User: The target is the archaeal ParE toxin of the type II toxin-antitoxin system parDE.

Target sequence: MSYALIFDQKALKFLESLPKELRERILEKAAAAKHNPIHFFERLEKRSDYKLRVGDYRVIADINHALKRIEVTLIDHRKKVYKKLPKEK

Starting antibody Fv, numbered sequentially along its heavy (H:) and light (L:) chains: VH: EVQLVESGGGLVKPGGSLRLSCAASGFSFNVYAMHWVRQAPGKGLEWVSSINDEGDTTYYADSVKGRFTISRDNSGNSLFLQMNSLRVEDTAVYYCAREYLIPYTGGYYYYLDNWGQGTLVTVSS VL: QSVLTQTPSASGTPGQRVTISCSGSRSNIGSQPAYWFQQFPGAAPQLLIYRNNKRDSGVPARFSGSKSDTSASLAISGLRSEDEAHYYCAARDDSLNGVVFGGGTKVTVL

Predicted complex (target, then binder):
Amino acid sequence: MSYALIFDQKALKFLESLPKELRERILEKAAAAKHNPIHFFERLEKRSDYKLRVGDYRVIADINHALKRIEVTLIDHRKKVYKKLPKEK
Amino acid sequence: EVQLVESGGGLVKPGGSLRLSCAASGFSFNVYAMHWVRQAPGKGLEWVSSINDEGDTTYYADSVKGRFTISRDNSGNSLFLQMNSLRVEDTAVYYCAREYLIPYTGGYYYYLDNWGQGTLVTVSS
Amino acid sequence: QSVLTQTPSASGTPGQRVTISCSGSRSNIGSQPAYWFQQFPGAAPQLLIYRNNKRDSGVPARFSGSKSDTSASLAISGLRSEDEAHYYCAARDDSLNGVVFGGGTKVTVL
């Protein structure tokens, strides 16, 4: 049973700022991960949230396995994304 | 580049059957819900049917329920519409269309962003 | 009959502003973003406006969309001869789990 994939407003705004082809590539990779999030998402070092790699971009998500929910909280270029992470995770 | 190519249209008598196909390329077909939309000659757009990305959830317009069946083959990147018990009012150009959907906290962004060029179905005695 | 209501035609001379209205209900435009298609004769519909007021890639700035309550509007400012086409509004309808369309508006450039 696949997980629900939900974007928060910050992640959605970033997606919509991207060129269409890149936006679609990120969405397609995230959508594919719904069926087996453990295979695609990696837990962040010293944190409780996860990352998905899409080329030079990273998709940061909270994953609730009991609710089968992936909530994307941040998307950015790999050189920028880790500086934007909230300290409490 | 996203491409959708419909085929299988033609001339058929009332009560007959046709099967439409839509070949998809240039995107990851298996993660998108897909739709059939039709347009009678000189008329507007009419939604016909949709199918989710996994193929296990389908919806139909009331005008076609029980007569039309939508299906997909994700390994072959293809969408289908089986049309049975065809009527003259089913005469239309049939388009396949890709659903763009982004669920977000509080709602959805939803639209049909890419369309094929259509295939004509003529139902005539 | 179409679920969303559009006037069947609108016209203007080059340079004028044309506005197309689209009336829906709480189960569609009242709860879901509206979007618009442009369709030239013999061609498939093409996405023009999404999320009520966002232009698709390559759509000129003279096209604008808006939404208020259960209605959506498309405006074409600085009308040009190449804008002569049919225009359709659309939205998801929560009760149908599908898409609903307006009946279309033929824009004629005089």

Reply: The structures here are computed rather than measured, so every effect on binding is a prediction.

User: What does H:Y32F do?

Reply: It is predicted to impair binding. In CDR-H1, H:Tyr32 rests against target Glu28 and hydrogen-bonds to it. Phenylalanine keeps the packing but has no hydroxyl to make the bond, which probably explains the loss. The starting design remains the current lead.

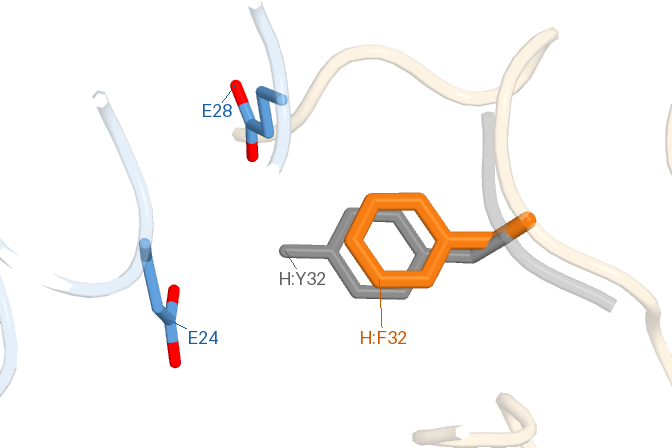
H:Y32F is shown with the old side chain in gray, the new one in orange, and target Glu24 and Glu28 in blue. Throughout, dashed lines are the polar contacts of just the one model drawn; a bond that most other predictions lack is treated as absent in the text.

User: How about H:I102F + H:T105I + H:D113S?

Reply: This design ranks lower. In CDR-H3, H:Ile102 sits against the target's hydrophobic Phe7, Leu12 and Leu27, whereas phenylalanine meets Glu16 and Arg23 instead. H:Ile105 touches target Gln9, but both it and H:Pro103 lack the earlier backbone bonds to target Phe7. H:Ser113 removes a negative charge near target Glu24, yet any relief seems outweighed. No single mutation can take the blame.

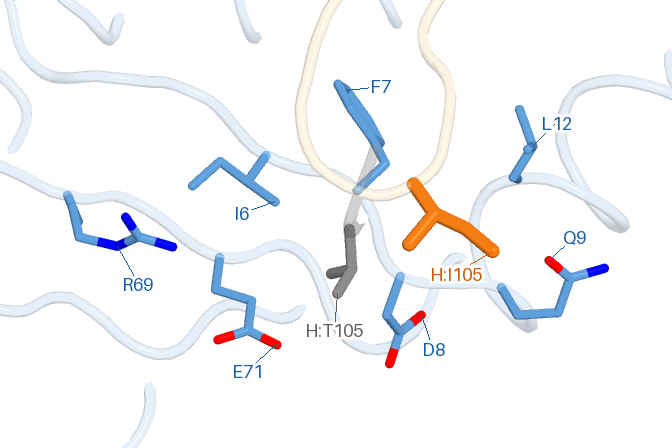
H:T105I is shown with target Phe7, Asp8, Gln9 and their neighbors.

User: And H:I102A alone?

Reply: Predicted binding is greatly reduced. No reliable pose emerges, so the new contacts are unknown. Alanine is probably too short to fill the space that isoleucine occupies among target Phe7, Leu12 and Leu27.

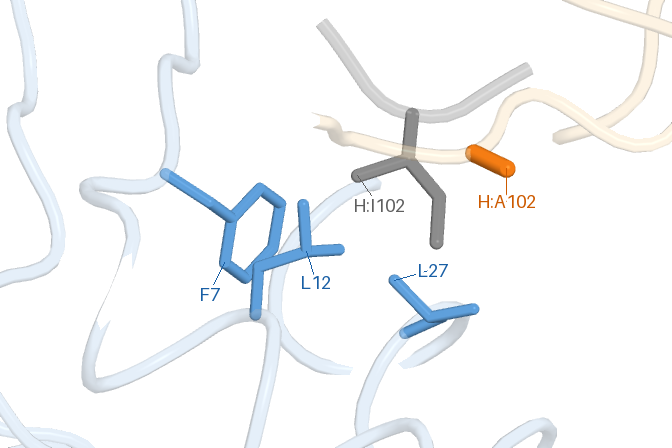
H:I102A is overlaid on the earlier design's pose, with target Phe7, Leu12 and Leu27.

User: What happens with H:Y104S?

Reply: It ranks far worse. H:Tyr104, in CDR-H3, lies against target Gln9 and Leu12. Serine trades that packing for hydrogen bonds to Gln9 and the Phe7 backbone, while H:Glu54 loses contact with target His35. The new polar bonds apparently cannot replace a broad ring surface.

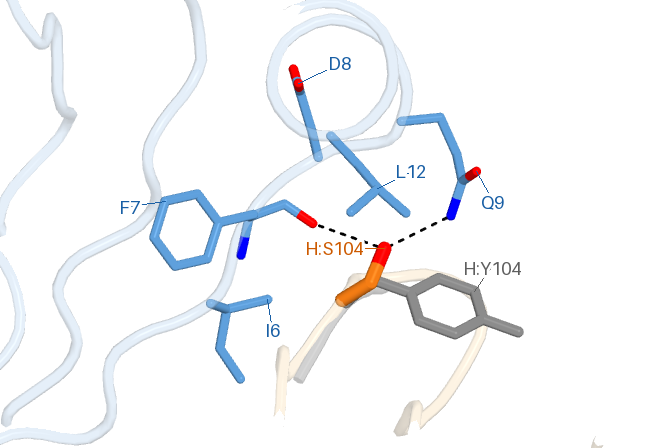
H:Y104S is shown beside target Phe7, Gln9 and Leu12.

User: What about H:Y104W?

Reply: This one is predicted to bind better. Tryptophan keeps the contacts with target Gln9 and Leu12 and also reaches Phe7, while H:Thr105 now touches target Asp8. The larger ring plausibly covers more of the hydrophobic patch. This design becomes the current lead.

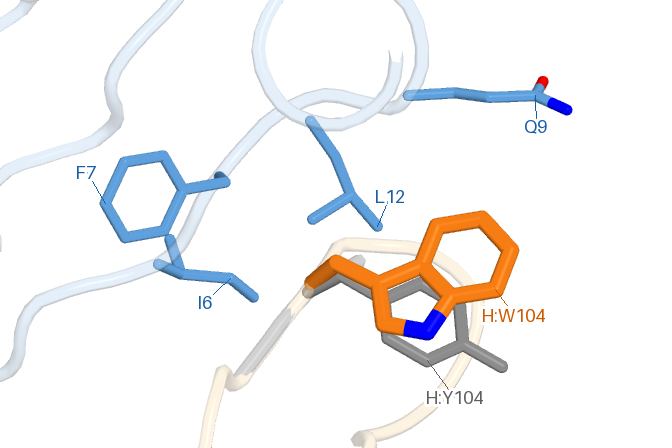
H:Y104W is shown with target Ile6, Phe7, Gln9 and Leu12.

User: How does H:S28Y + H:D53N + H:P103F fare?

Reply: It ranks far lower than the current lead, and its pose is too uncertain to read. Beforehand, H:Ser28 hydrogen-bonds to target Glu28, H:Asp53 forms a salt bridge with target Lys34, and H:Pro103 pairs with the target's Phe7 backbone. Added bulk or lost charge could disturb these, but the effects cannot be separated.

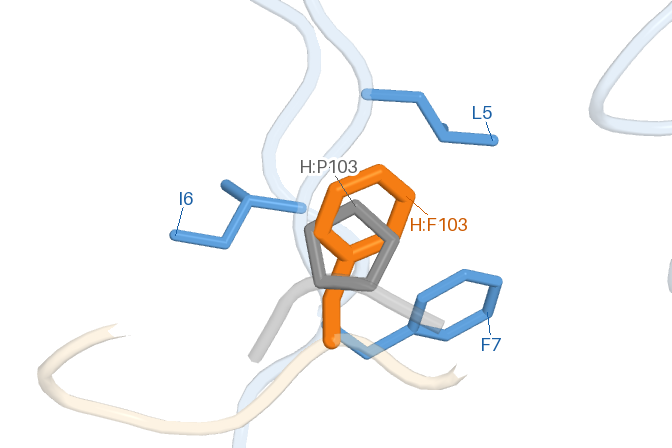
H:P103F is overlaid on the earlier design's pose, with target Leu5, Ile6 and Phe7.

User: What comes of H:Y100T + H:T105G + L:R51S?

Reply: Predicted binding is reduced. H:Thr100 loses the tyrosine's contact with target Leu27, H:Gly105 gives up the backbone bond to target Phe7, and L:Ser51 in CDR-L2 loses the salt bridge to target Glu16. The antibody shifts, with H:Ile102 leaving its hydrophobic patch and H:Leu101 settling against target Leu27 and Glu28. Smaller side chains and a more flexible backbone may together loosen the loop.

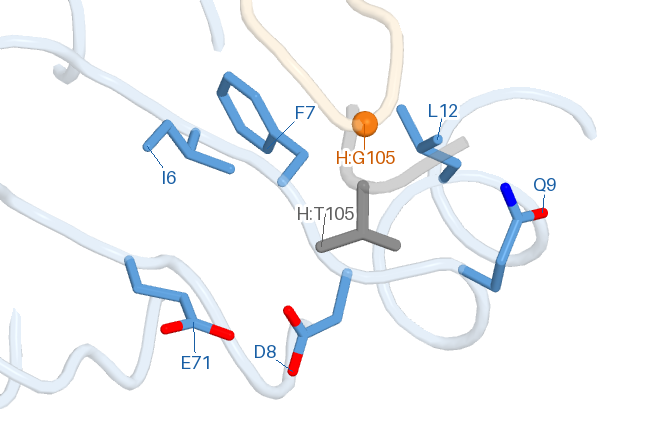
H:T105G is shown near target Phe7, Asp8, Gln9 and Leu12.

User: And H:W104L?

Reply: It is predicted to bind far worse. Leucine still touches target Phe7 and Leu12 but not Gln9. Nearby, H:Ile102 loses target Phe7 and H:Thr105 loses target Asp8. Taken with the serine result, this suggests that the position needs a large, flat aromatic group, and that hydrophobicity alone is insufficient.

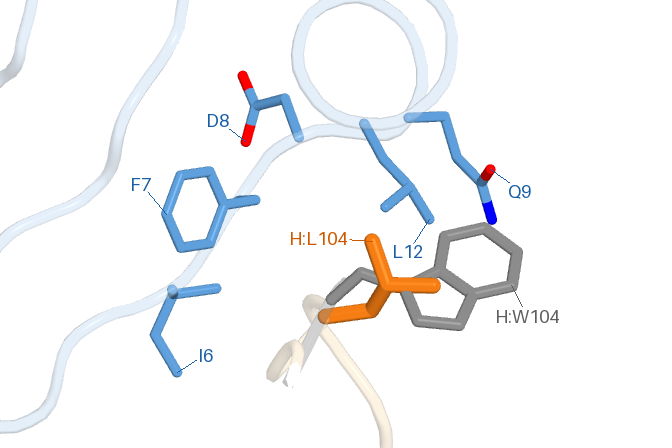
H:W104L is shown with target Phe7, Asp8, Gln9 and Leu12.

User: What does H:P103Q do?

Reply: It is predicted to improve binding. Glutamine preserves this CDR-H3 position's backbone bond to target Phe7 and adds packing against Ile6 on the same strand, probably because its side chain reaches farther. Elsewhere, H:Ser28 gains a backbone hydrogen bond to target Glu28. The gain comes despite losing the salt bridge from H:Asp53 to target Lys34 and the packing of L:Arg51 against target Glu16. The current lead now carries H:P103Q + H:Y104W.

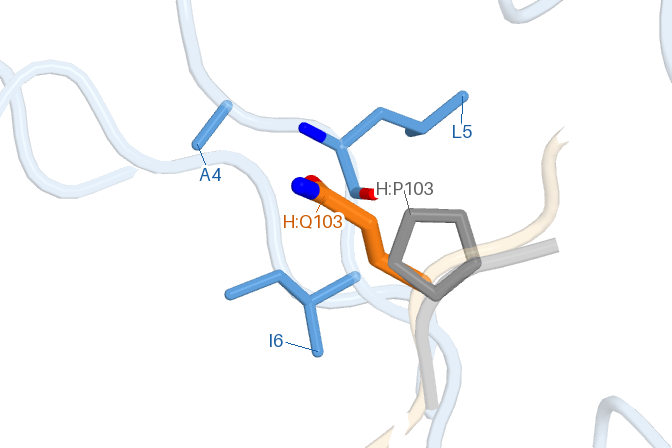
H:P103Q is shown alongside target Ala4, Leu5 and Ile6.

User: How about L:L96I?

Reply: Predicted binding is essentially unchanged. Neither leucine nor isoleucine at this CDR-L3 position makes lasting contact with the target, so the conservative swap has little to act on. It is not carried forward.

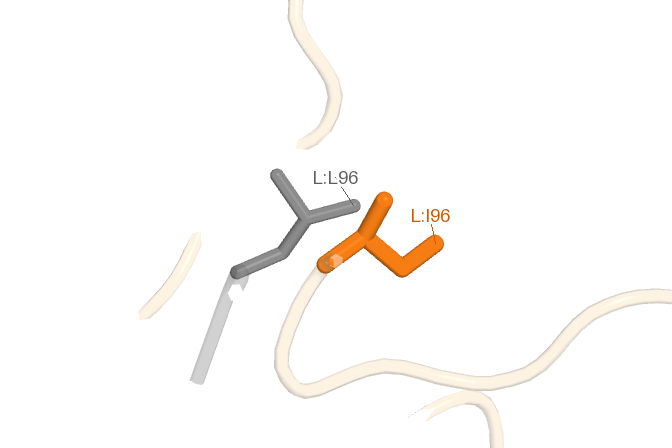
L:L96I is shown with no target residue close enough to draw.

User: What about H:T57K + H:W104Y + L:L96I?

Reply: The design ranks about the same, and the current lead stays. H:Lys57 in CDR-H2 and L:Ile96 have no persistent target contact, like the residues they replace. H:Tyr104 meets target Phe7, Gln9 and Leu12 just as tryptophan does, although H:Gln103 loses target Ile6. In this setting, either ring seems adequate.

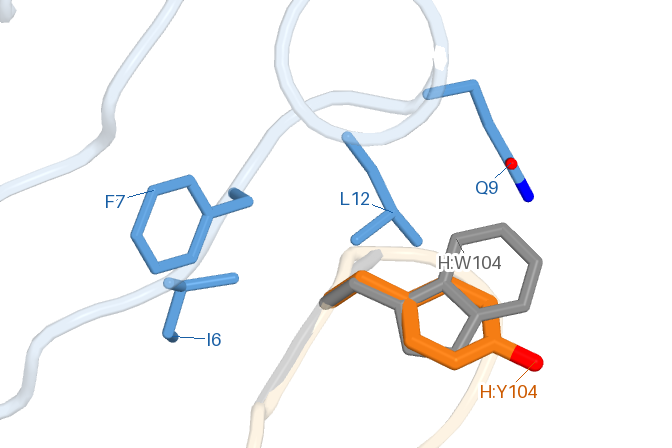
H:W104Y is shown with target Ile6, Phe7, Gln9 and Leu12.

User: What happens with H:E54D?

Reply: Predicted binding is about unchanged. H:Glu54 in CDR-H2 lies against target His35 and hydrogen-bonds to it, whereas the shorter aspartate only grazes target Ser2. The His35 contact therefore appears to contribute little. The current lead keeps glutamate.

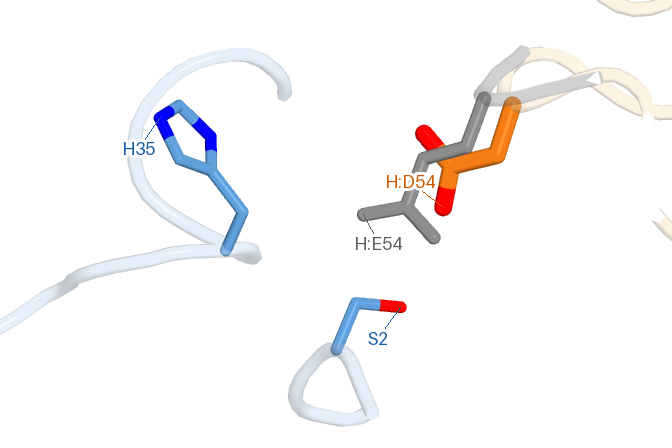
H:E54D is shown with target Ser2 and His35.

User: And H:I102Y?

Reply: It ranks far worse. Tyrosine retains target Leu12 and Leu27, but both it and H:Trp104 lose target Phe7. New contacts from H:Asp53 to target Lys34 and from L:Ser57 to target Lys20 do not compensate. Since alanine also fares badly, this site probably selects for shape, suiting a medium-sized aliphatic side chain.

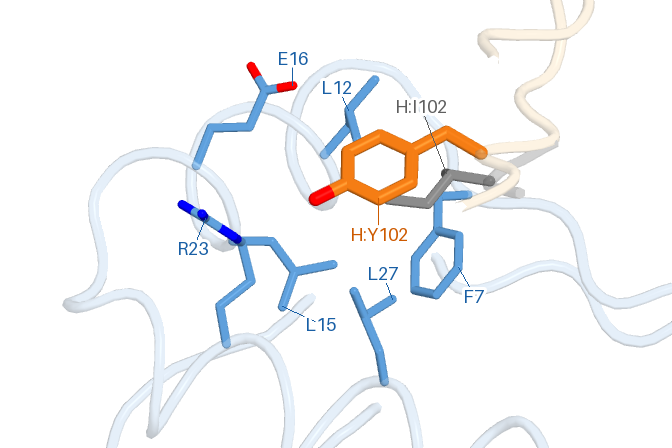
H:I102Y is shown among target residues including Phe7, Leu12 and Leu27.

User: How does H:Y100Q + H:W104Y + L:A34P fare?

Reply: It ranks higher and becomes the current lead. H:Gln100 only brushes target Glu24 and Leu27, where tyrosine rests against Leu27. H:Tyr104 keeps target Phe7 and Leu12 but loses Gln9, and neither alanine nor proline at L:34 in CDR-L1 holds a target contact.

The gains lie elsewhere: H:Thr105 makes a backbone hydrogen bond to target Gln9, H:Tyr109 bonds to target Glu16, and L:Ser57 meets target Lys20. Meanwhile, H:Ile102 loses target Leu12 and H:Thr105 loses target Asp8. The loops may settle into a better fit, but the contacts do not reveal which mutation is responsible.

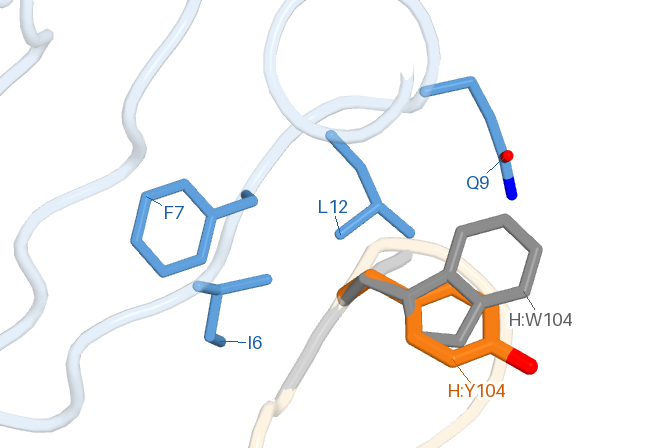
H:W104Y is shown beside target Ile6, Phe7, Gln9 and Leu12.

User: What comes of H:Y32V + H:E54S + H:R98H?

Reply: Predicted binding is sharply reduced. The mutated positions lose, respectively, the hydrogen bond and packing with target Glu28, the hydrogen bond to His35 and the salt bridge to Glu24. A new salt bridge from H:Asp113 to target Lys20 does not make up for them. The earlier single mutations suggest that losing H:Tyr32 costs more than losing H:Glu54, while the share due to H:Arg98 is unknown.

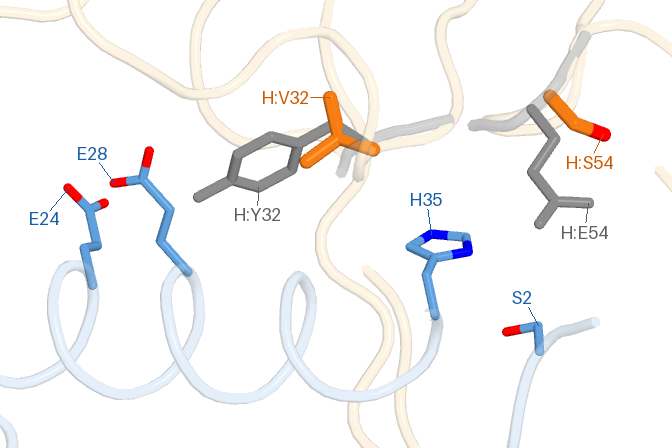
H:E54S and H:Y32V are shown with target Ser2, Glu24, Glu28 and His35.

User: What about H:F27S + H:D113K + L:S57E?

Reply: This design is predicted to bind far worse. H:Lys113 turns a like-charge pairing with target Glu24 into a salt bridge, but H:Arg98 loses its own bridge to that residue. The hydrogen bonds from H:Tyr32 to target Glu28 and from H:Thr105 to target Gln9 also disappear. H:Ser27 skims target Glu28 and L:Glu57 lies against target Lys20, much like their predecessors. H:Phe27 and H:Asp113 may help support the loops, though neither is tested alone.

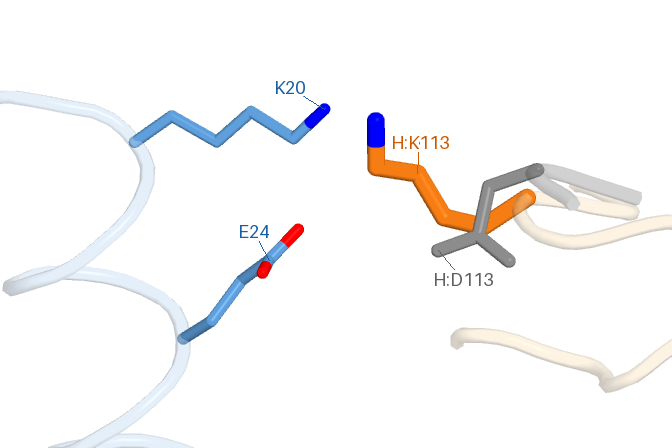
H:D113K is shown with target Lys20 and Glu24.

User: And H:T57S + H:Q100N + H:Q103P?

Reply: It ranks far lower, with no dependable pose. In the current lead, H:Thr57 has no lasting target contact, H:Gln100 lightly touches target Glu24 and Leu27, and H:Gln103 engages target Ile6 and the Phe7 backbone. Restoring proline undoes an earlier gain and plausibly contributes, but the other mutations may matter too.

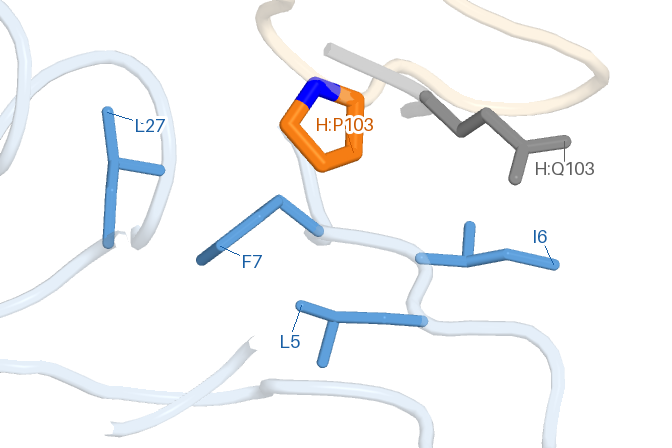
H:Q103P is overlaid on the earlier design's pose, with target Leu5, Ile6, Phe7 and Leu27.

User: Which design is best overall?

Reply: The one carrying H:Y100Q + H:P103Q + L:A34P, with H:104 back at its original tyrosine. It is predicted to bind far better than the start, and its interface is modeled with confidence.

Its sequence: VH: EVQLVESGGGLVKPGGSLRLSCAASGFSFNVYAMHWVRQAPGKGLEWVSSINDEGDTTYYADSVKGRFTISRDNSGNSLFLQMNSLRVEDTAVYYCAREQLIQYTGGYYYYLDNWGQGTLVTVSS VL: QSVLTQTPSASGTPGQRVTISCSGSRSNIGSQPPYWFQQFPGAAPQLLIYRNNKRDSGVPARFSGSKSDTSASLAISGLRSEDEAHYYCAARDDSLNGVVFGGGTKVTVL

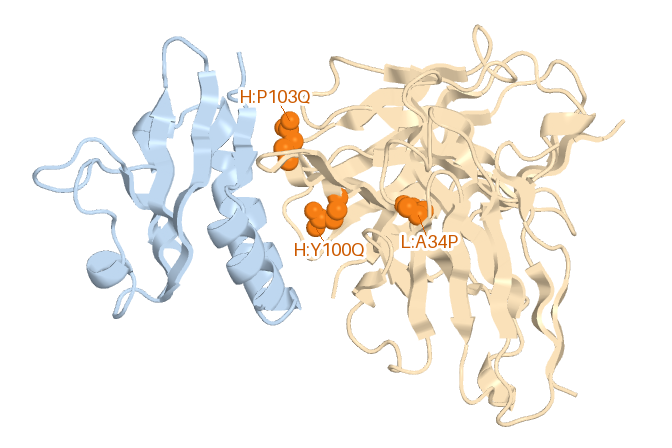
The whole final complex is shown with the target in pale blue, the binder in pale orange and the side chains that differ from the start as orange spheres.

User: What does this target want from a binder?

Reply: The predictions favor a CDR-H3 that pairs with the target strand at Phe7 through the backbones of H:103 and H:105, while covering the hydrophobic patch of Phe7, Leu12 and Leu27. They prefer isoleucine at H:102, glutamine at H:103 to reach target Ile6, and tyrosine or tryptophan at H:104. H:Gln100 and L:Pro34 are supported only as part of a combination.

Around that core, they favor hydrogen-bond donors and positive charges facing the target's glutamates: H:Ser28 and H:Tyr32 at Glu28, H:Arg98 at Glu24, and H:Tyr109 and L:Arg51 at Glu16. Of these, only H:Tyr32 is tested alone. The best design also pairs L:Asp56 with target Lys20, while the CDR-H2 contacts with target Lys34 and His35 appear dispensable.

The predictions argue against a tiny or aromatic residue at H:102, a nonaromatic one at H:104, removing the H:Tyr32 hydroxyl, and adding polar contacts at the cost of the existing packing and bonds.